Biochemist: The target is a 3'(2'),5'-bisphosphate nucleotidase CysQ family protein from Caulobacteraceae: PIRVRERPADAVALVSHSISDEDALRLAARNGCTQWQGMDSSLKFCLIAEGRFDAYPRTGPTSEWDTAAGQAVLEAAGGRVLAEDGRPLAYGKPGFLNGPFSAIGA

The starting nanobody, numbered sequentially along its chain, is: QVQLVESGGGLVQPGGRLRLSCAASGFIFSYSMVQWYRQSPGTERELVAAISPKGSYTDYGDSVKGRFTISRDNAKTTVYLEMNSLKPEDTATYYCSAPGPYKPYWGRGTQVTVSS

Predicted structure:
Amino acid sequence: PIRVRERPADAVALVSHSISDEDALRLAARNGCTQWQGMDSSLKFCLIAEGRFDAYPRTGPTSEWDTAAGQAVLEAAGGRVLAEDGRPLAYGKPGFLNGPFSAIGA
Amino acid sequence: QVQLVESGGGLVQPGGRLRLSCAASGFIFSYSMVQWYRQSPGTERELVAAISPKGSYTDYGDSVKGRFTISRDNAKTTVYLEMNSLKPEDTATYYCSAPGPYKPYWGRGTQVTVSS
């Protein structure tokens, strides 16, 4: 069984390697993280769920089928996936498109 | 395997200057923040400077602002710390660090001694 980690003081956000340092700083800070790491892997949800890293903020568009399995895994490990309004990321939306979200461990 | 290897430390007089290097391997250097920490015997490690993966954001501890400059060369997978106007209280072992899964990576450190 996998579990999100207790959030360290030097929490690390996973972001696309292609975004600017300025955007990465903003996304990390909004999620309580003082550091960030570029990550191209499609497994970002799993890395948070395993306790390896702490947050995965995403601003680019995704489809609900891109996030559903990862969200289920993360939530089972004690994490959350939140929309911009702070509510859990919902499913069944028009066009099955997600807006921005943050996948969060502890 | 991840390695961070610091070099460039030494003995210098007050008011002097040194340049530290941290050579990195075993991870995608250009994706990672890098930080310099220092530690004197009997104290906790303290943050000295931080630099973003692309080099466009830097931050410094209050005691070194204006005297130290962090920079990076992603082609050489190396981070630098330019230390100017050195003071006896800058005497410490200096370490570079990068985020890693579960816990940060650390180098072995390089000793800086500022003494007349």

Structural biologist: All structures and binding outcomes here are computed, and none has been tested experimentally.

Biochemist: What happens to binding if we go with Ser52Asn/Tyr102Trp in the nanobody?

Structural biologist: Predicted binding gets much weaker. Binder Ser52 originally hydrogen-bonds to target Asp21 and rests against target Trp36, while binder Tyr102 engages target Arg5, Gly51 and Arg52. The variant cannot be placed reliably. Either larger side chain might crowd its site, but this trial cannot separate them.

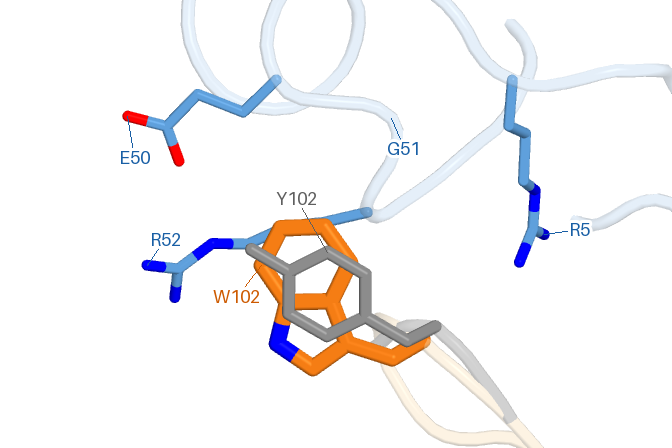
Tyr102Trp, overlaid on the earlier pose, with the old side chain gray, the new one orange and target Arg5, Glu50, Gly51 and Arg52 blue. Throughout, dashed lines are the polar contacts of just the one model drawn; the text counts only contacts that most of the models share.

Biochemist: How would Lys54Arg/Pro101Asn change the interaction with the target?

Structural biologist: It would weaken it greatly, by the prediction. Binder Lys54 hydrogen-bonds to the target's His17 backbone and Asp21, and binder Pro101 lies against target Arg52 and Phe53. No dependable arrangement emerges for the variant, so the cause is unclear.

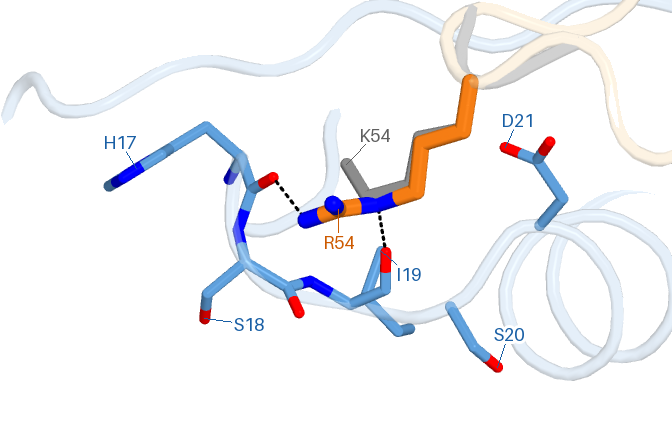
Lys54Arg beside target His17 through Asp21.

Biochemist: Suppose we introduce Ser32Ala/Pro101Arg. What happens to binding?

Structural biologist: Modelled binding decreases sharply. Alanine lacks the hydroxyl linking binder Ser32 to target Gln37, and the new arginine puts positive charge near target Arg52. Neighboring binder Tyr102 also loses its backbone bond to that residue. Both lost bonds and repulsion could contribute.

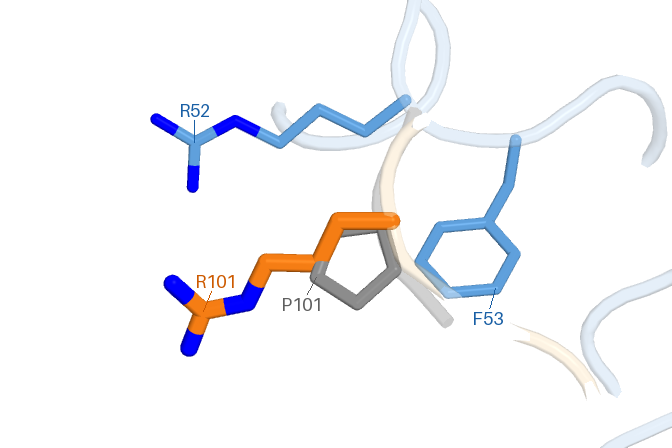
Pro101Arg beside target Arg52 and Phe53.

Biochemist: Which better describes Ser52Asp: a stronger binder than the best design so far, or a weaker one?

Structural biologist: A far weaker one is predicted, with no trustworthy placement. The serine in CDR2 hydrogen-bonds to target Asp21, so aspartate probably replaces a donor with a repelling negative charge.

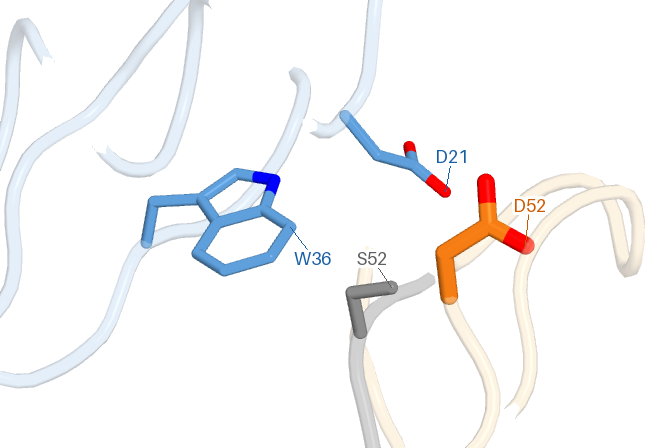
Ser52Asp beside target Asp21 and Trp36.

Biochemist: What is the expected outcome of Tyr31Val/Tyr102Asn?

Structural biologist: Binding is expected to be impaired. Both positions keep their backbone bonds, but binder Val31 gives up contact with target Asp40, and binder Asn102 no longer nestles against target Gly51 and Arg52. Binder Lys54 also loses its bond to target His17. The smaller side chains may cover too little surface.

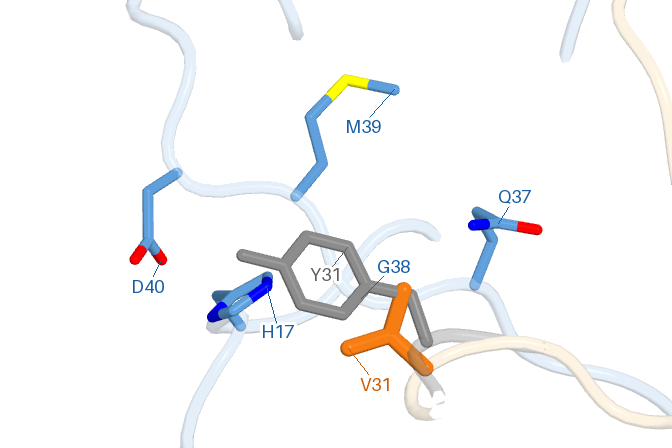
Tyr31Val beside target His17, Gly38 and Asp40.

Biochemist: Would Gln35Thr disrupt binding?

Structural biologist: No, it enhances predicted binding and is carried forward. This CDR1 position only grazes the target's own Gln35, before and after, while binder Tyr31 gains a backbone bond to target Gln37. The shorter threonine may let the loop settle better, though its own contacts don't explain the gain.

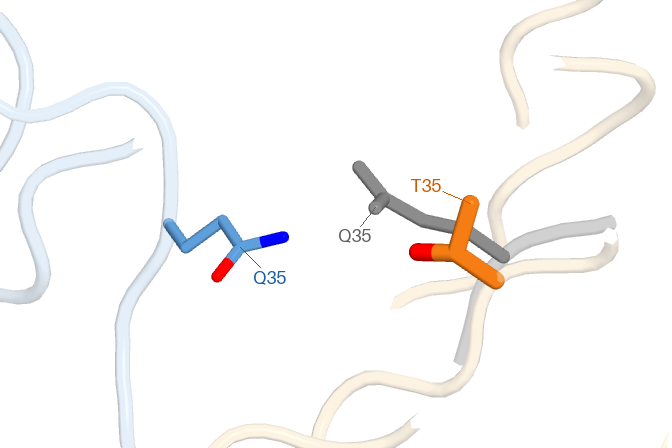
Binder Gln35Thr beside target Gln35.

Biochemist: What happens if we go with Tyr31Trp/Pro53Leu?

Structural biologist: Computed binding gets weaker. Binder Trp31 reaches target Met39 but lacks tyrosine's hydrogen bond to target Asp40. Binder Leu53 still meets target Trp36, yet binder Ser52 loses that contact, and binder Lys54 releases the target backbone at His17 and Ile19. Proline's rigidity may help arrange CDR2, although either edit could be responsible.

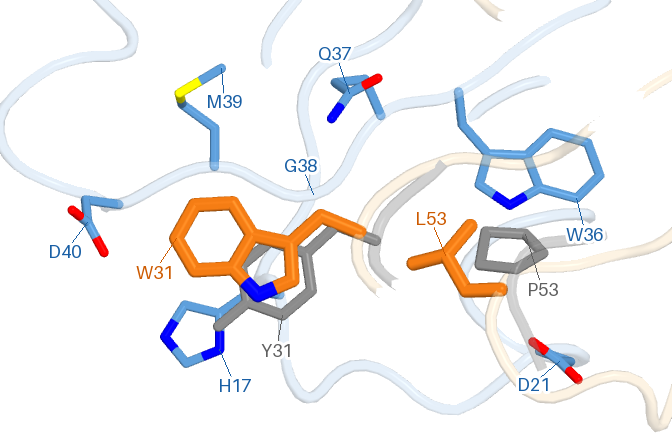
Tyr31Trp/Pro53Leu beside target His17, Asp21, Trp36, Met39 and Asp40.

Biochemist: How would Tyr102Leu change the interaction?

Structural biologist: It would weaken it substantially in the model. Leucine keeps the backbone bonds to target Arg5 and Arg52, but loses contact with target Gly51 and tyrosine's additional hydrogen bond to Arg52. That suggests this CDR3 position benefits from a ring and hydroxyl, beyond simple hydrophobic bulk.

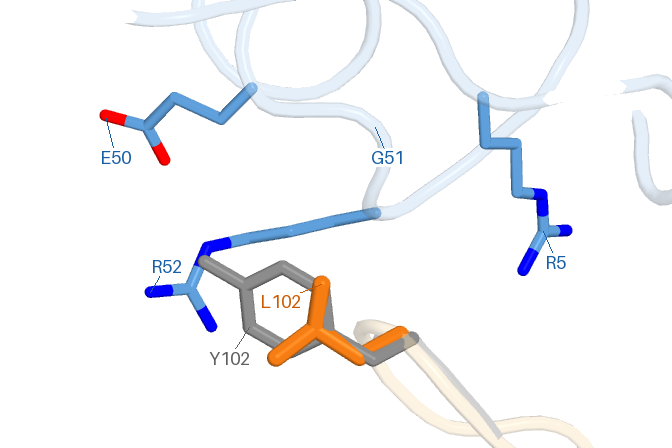
Tyr102Leu beside target Arg5, Gly51 and Arg52.

Biochemist: Say we introduce Tyr57Trp. What happens to binding?

Structural biologist: Predicted binding stays about the same, so tyrosine remains. The larger ring keeps touching target Leu25 and adds target Trp36, while binder Tyr31 loses its backbone bond to target Gln37. Those changes may offset each other.

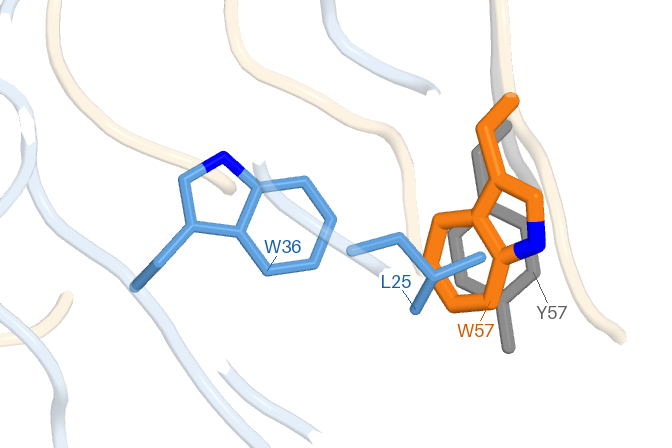
Tyr57Trp beside target Leu25 and Trp36.

Biochemist: Is Lys103Gln/Pro104Arg a stronger binder than the best design so far, or a weaker one?

Structural biologist: A stronger one by prediction, and both edits are kept. Previously, binder Lys103 only brushed target Arg5, and binder Pro104 had no consistent partner. Now the glutamine hydrogen-bonds to target Arg52 and the arginine to target Gln35. Binder Thr35 and framework Tyr37 also bond to target Gln35, with Tyr37 reaching target Asp10 too. This network apparently outweighs contacts lost by binder Pro101 and Tyr102, though neither edit can be credited alone.

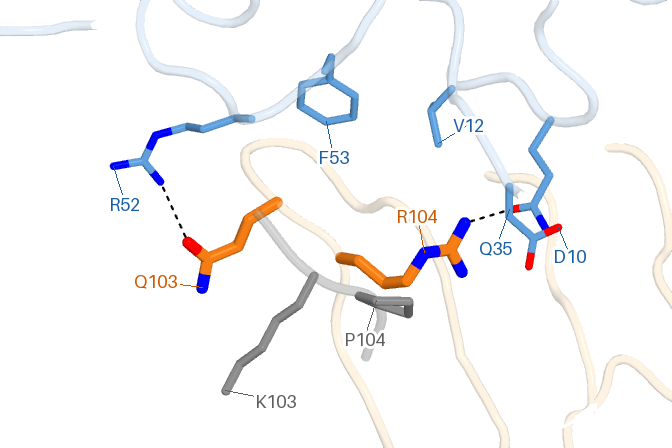
Lys103Gln/Pro104Arg beside target Asp10, Gln35 and Arg52.

Biochemist: What outcome is expected for Gly100Lys?

Structural biologist: Binding is expected to be severely impaired. The glycine's backbone bond to target Gln37 disappears, lysine merely skims target Phe53, and binder Gln103 loses its bond to target Arg52. CDR3 may need glycine's small size or flexibility here.

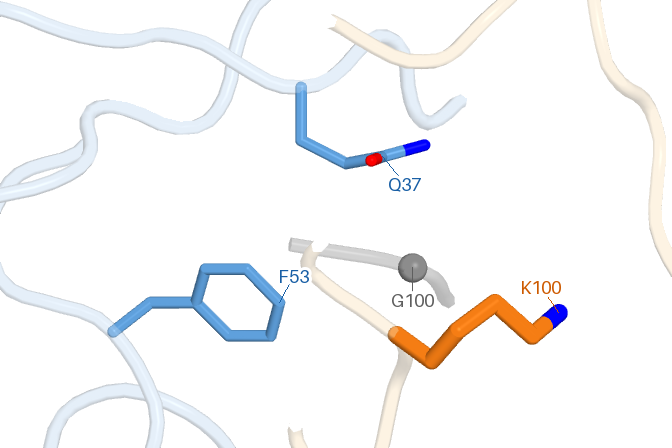
Gly100Lys beside target Gln37 and Phe53.

Biochemist: Would Lys54Arg/Tyr102Leu disrupt binding?

Structural biologist: Yes, modelled binding is badly disrupted. Binder Arg54 keeps the bond to target Ile19 but loses the one to His17. Binder Tyr102 makes only glancing contacts at this stage; its replacement gains a backbone bond to target Arg52, while binder Gln103 loses its bond there. Leucine was already unfavorable alone, so the share due to Lys54Arg is uncertain.

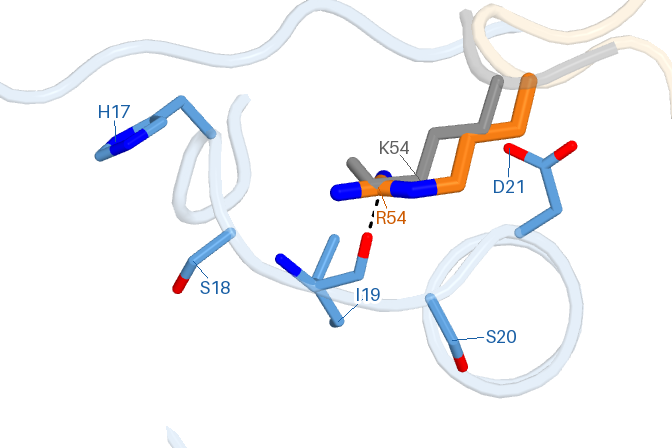
Lys54Arg beside target His17, Ile19 and Asp21.

Biochemist: What happens to binding with Ser32Val/Pro53Ile?

Structural biologist: It is predicted to get much weaker. Valine cannot reproduce the hydroxyl bond from binder Ser32 to target Gln37, and isoleucine replaces a rigid ring lying on target Trp36. Either could matter, but the variant's placement is too uncertain to tell.

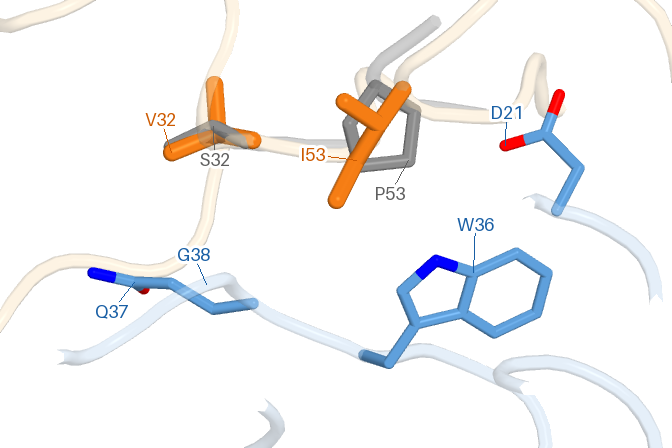
Ser32Val/Pro53Ile beside target Asp21, Trp36 and Gln37.

Biochemist: How would Pro99Ala/Pro101Asp change the interaction?

Structural biologist: It would strengthen it, according to the model, so both edits are carried forward. Binder Ala99 retains proline's contact with target Val12, though not Gln37, and binder position 101 remains only lightly engaged. The gains appear at binder Tyr102, which now sits against target Leu47 and Arg52 and hydrogen-bonds to the latter. Replacing the prolines may let CDR3 seat that tyrosine better.

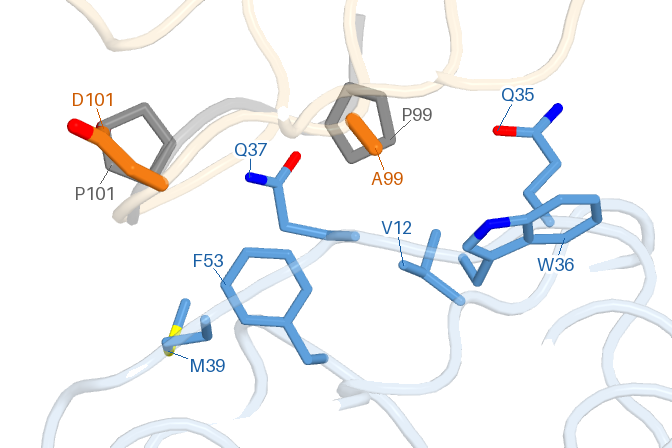
Pro99Ala/Pro101Asp beside target Val12, Gln37, Met39 and Phe53.

Biochemist: Suppose we introduce Ser32Leu/Ser56Thr. What happens?

Structural biologist: Predicted binding drops steeply. Binder Thr56 preserves serine's contacts with target Asp21, whereas binder Leu32 loses the hydrogen bond to target Gln37. Binder Tyr31 and Gly100 lose their backbone bonds there too, although binder Ala99 gains one. That points toward Ser32Leu without isolating it.

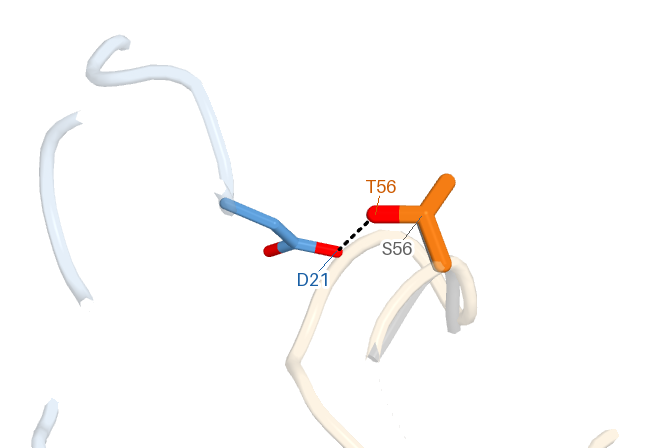
Ser56Thr beside target Asp21.

Biochemist: Which better describes Arg104Thr: stronger or weaker than the best design so far?

Structural biologist: Weaker, in the prediction. Threonine loses the hydrogen bond to target Gln35 and only brushes target Phe53. Binder Tyr31 and Gly100 also lose their bonds to target Gln37, and binder Tyr102 leaves target Leu47. Arginine's reach probably helps hold CDR3 in position.

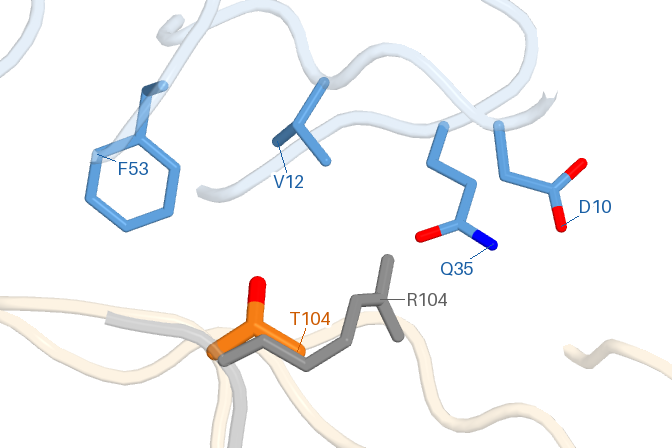
Arg104Thr beside target Asp10, Gln35 and Phe53.

Biochemist: What is the expected outcome of Tyr31Arg/Tyr57Phe?

Structural biologist: Computed binding is greatly impaired. Binder Arg31 forms a salt bridge with target Asp40 but loses the backbone bond to target Gln37, as does binder Gly100. Binder Phe57 keeps target Leu25 but loses target Trp36, which tyrosine now touches. The new charge pair seemingly cannot repay these scattered losses.

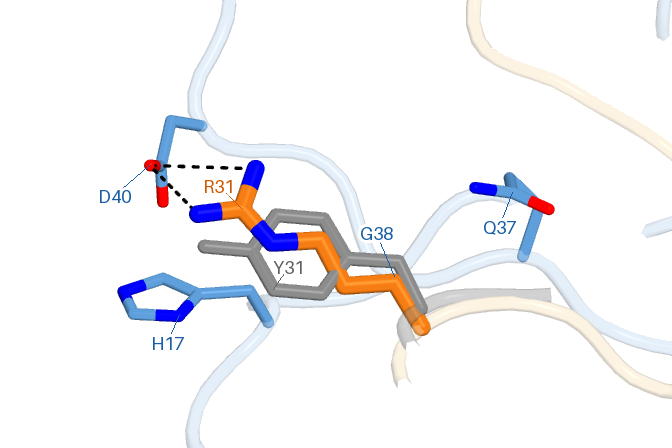
Tyr31Arg beside target His17, Gln37, Gly38 and Asp40.

Biochemist: Would Pro53Leu/Tyr102Glu disrupt binding?

Structural biologist: Yes, severe disruption is predicted. The edits remove the proline resting on target Trp36 and the aromatic ring against target Leu47 and Arg52. Glutamate could in principle pair with arginine but would suit leucine poorly. Without a reliable bound structure, that remains an inference.

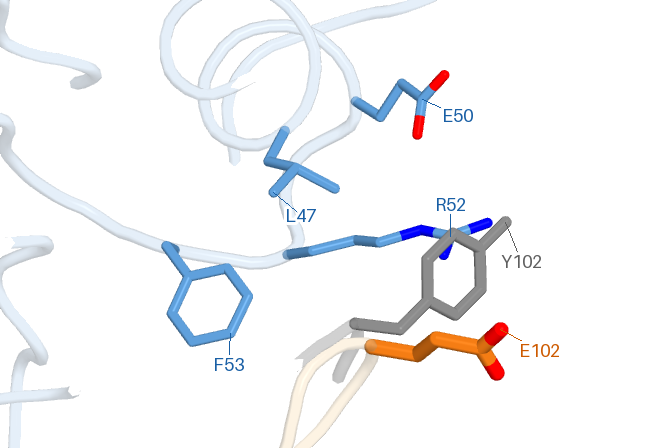
Tyr102Glu beside target Leu47, Glu50, Arg52 and Phe53.

Biochemist: Which design is best overall?

Structural biologist: The one carrying Gln35Thr/Pro99Ala/Pro101Asp/Lys103Gln/Pro104Arg, which has a confidently modelled interface and is predicted to bind far better than the start: QVQLVESGGGLVQPGGRLRLSCAASGFIFSYSMVTWYRQSPGTERELVAAISPKGSYTDYGDSVKGRFTISRDNAKTTVYLEMNSLKPEDTATYYCSAAGDYQRYWGRGTQVTVSS

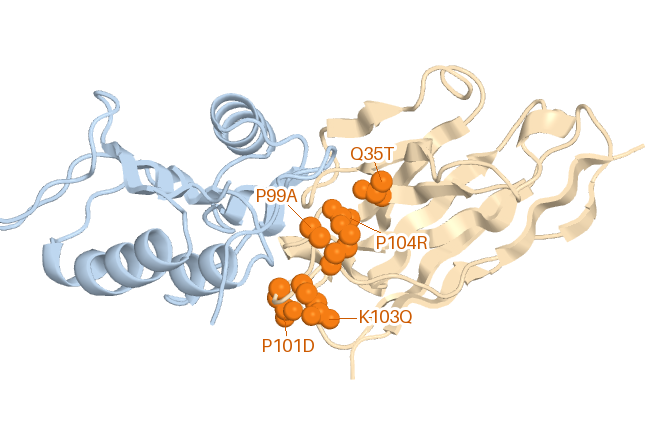
The final complex, with the target pale blue, the binder pale orange and side chains differing from the start as orange spheres.

Biochemist: What does this target want from a binder?

Structural biologist: The predictions favor hydrogen-bond networks supported by aromatic packing. Target Asp21 takes bonds from the CDR2 backbone and the small hydroxyl side chains of binder Ser52 and Ser56, while binder Lys54 reaches the nearby target backbone. Binder Met33, Pro53 and Tyr57 cover target Trp36, with tryptophan tolerated in place of that tyrosine. Binder Tyr31 lies against target His17 and Gly38, and joins binder Ser32 and Gly100 in bonding to target Gln37.

Target Gln35 is best served by polar partners: binder Thr35, Tyr37 and the long Arg104. Target Arg52 pairs with binder Tyr102 and neutral Gln103, in a loop favored with Ala99 and Asp101 together.

On the binder, the predictions argue against negative charge at 52, lysine at 100, leucine at 102 and shortening Arg104 to threonine. They also discourage replacing Tyr31, Ser32, Pro53 or Lys54, or placing arginine at 101, though that evidence comes only from paired edits.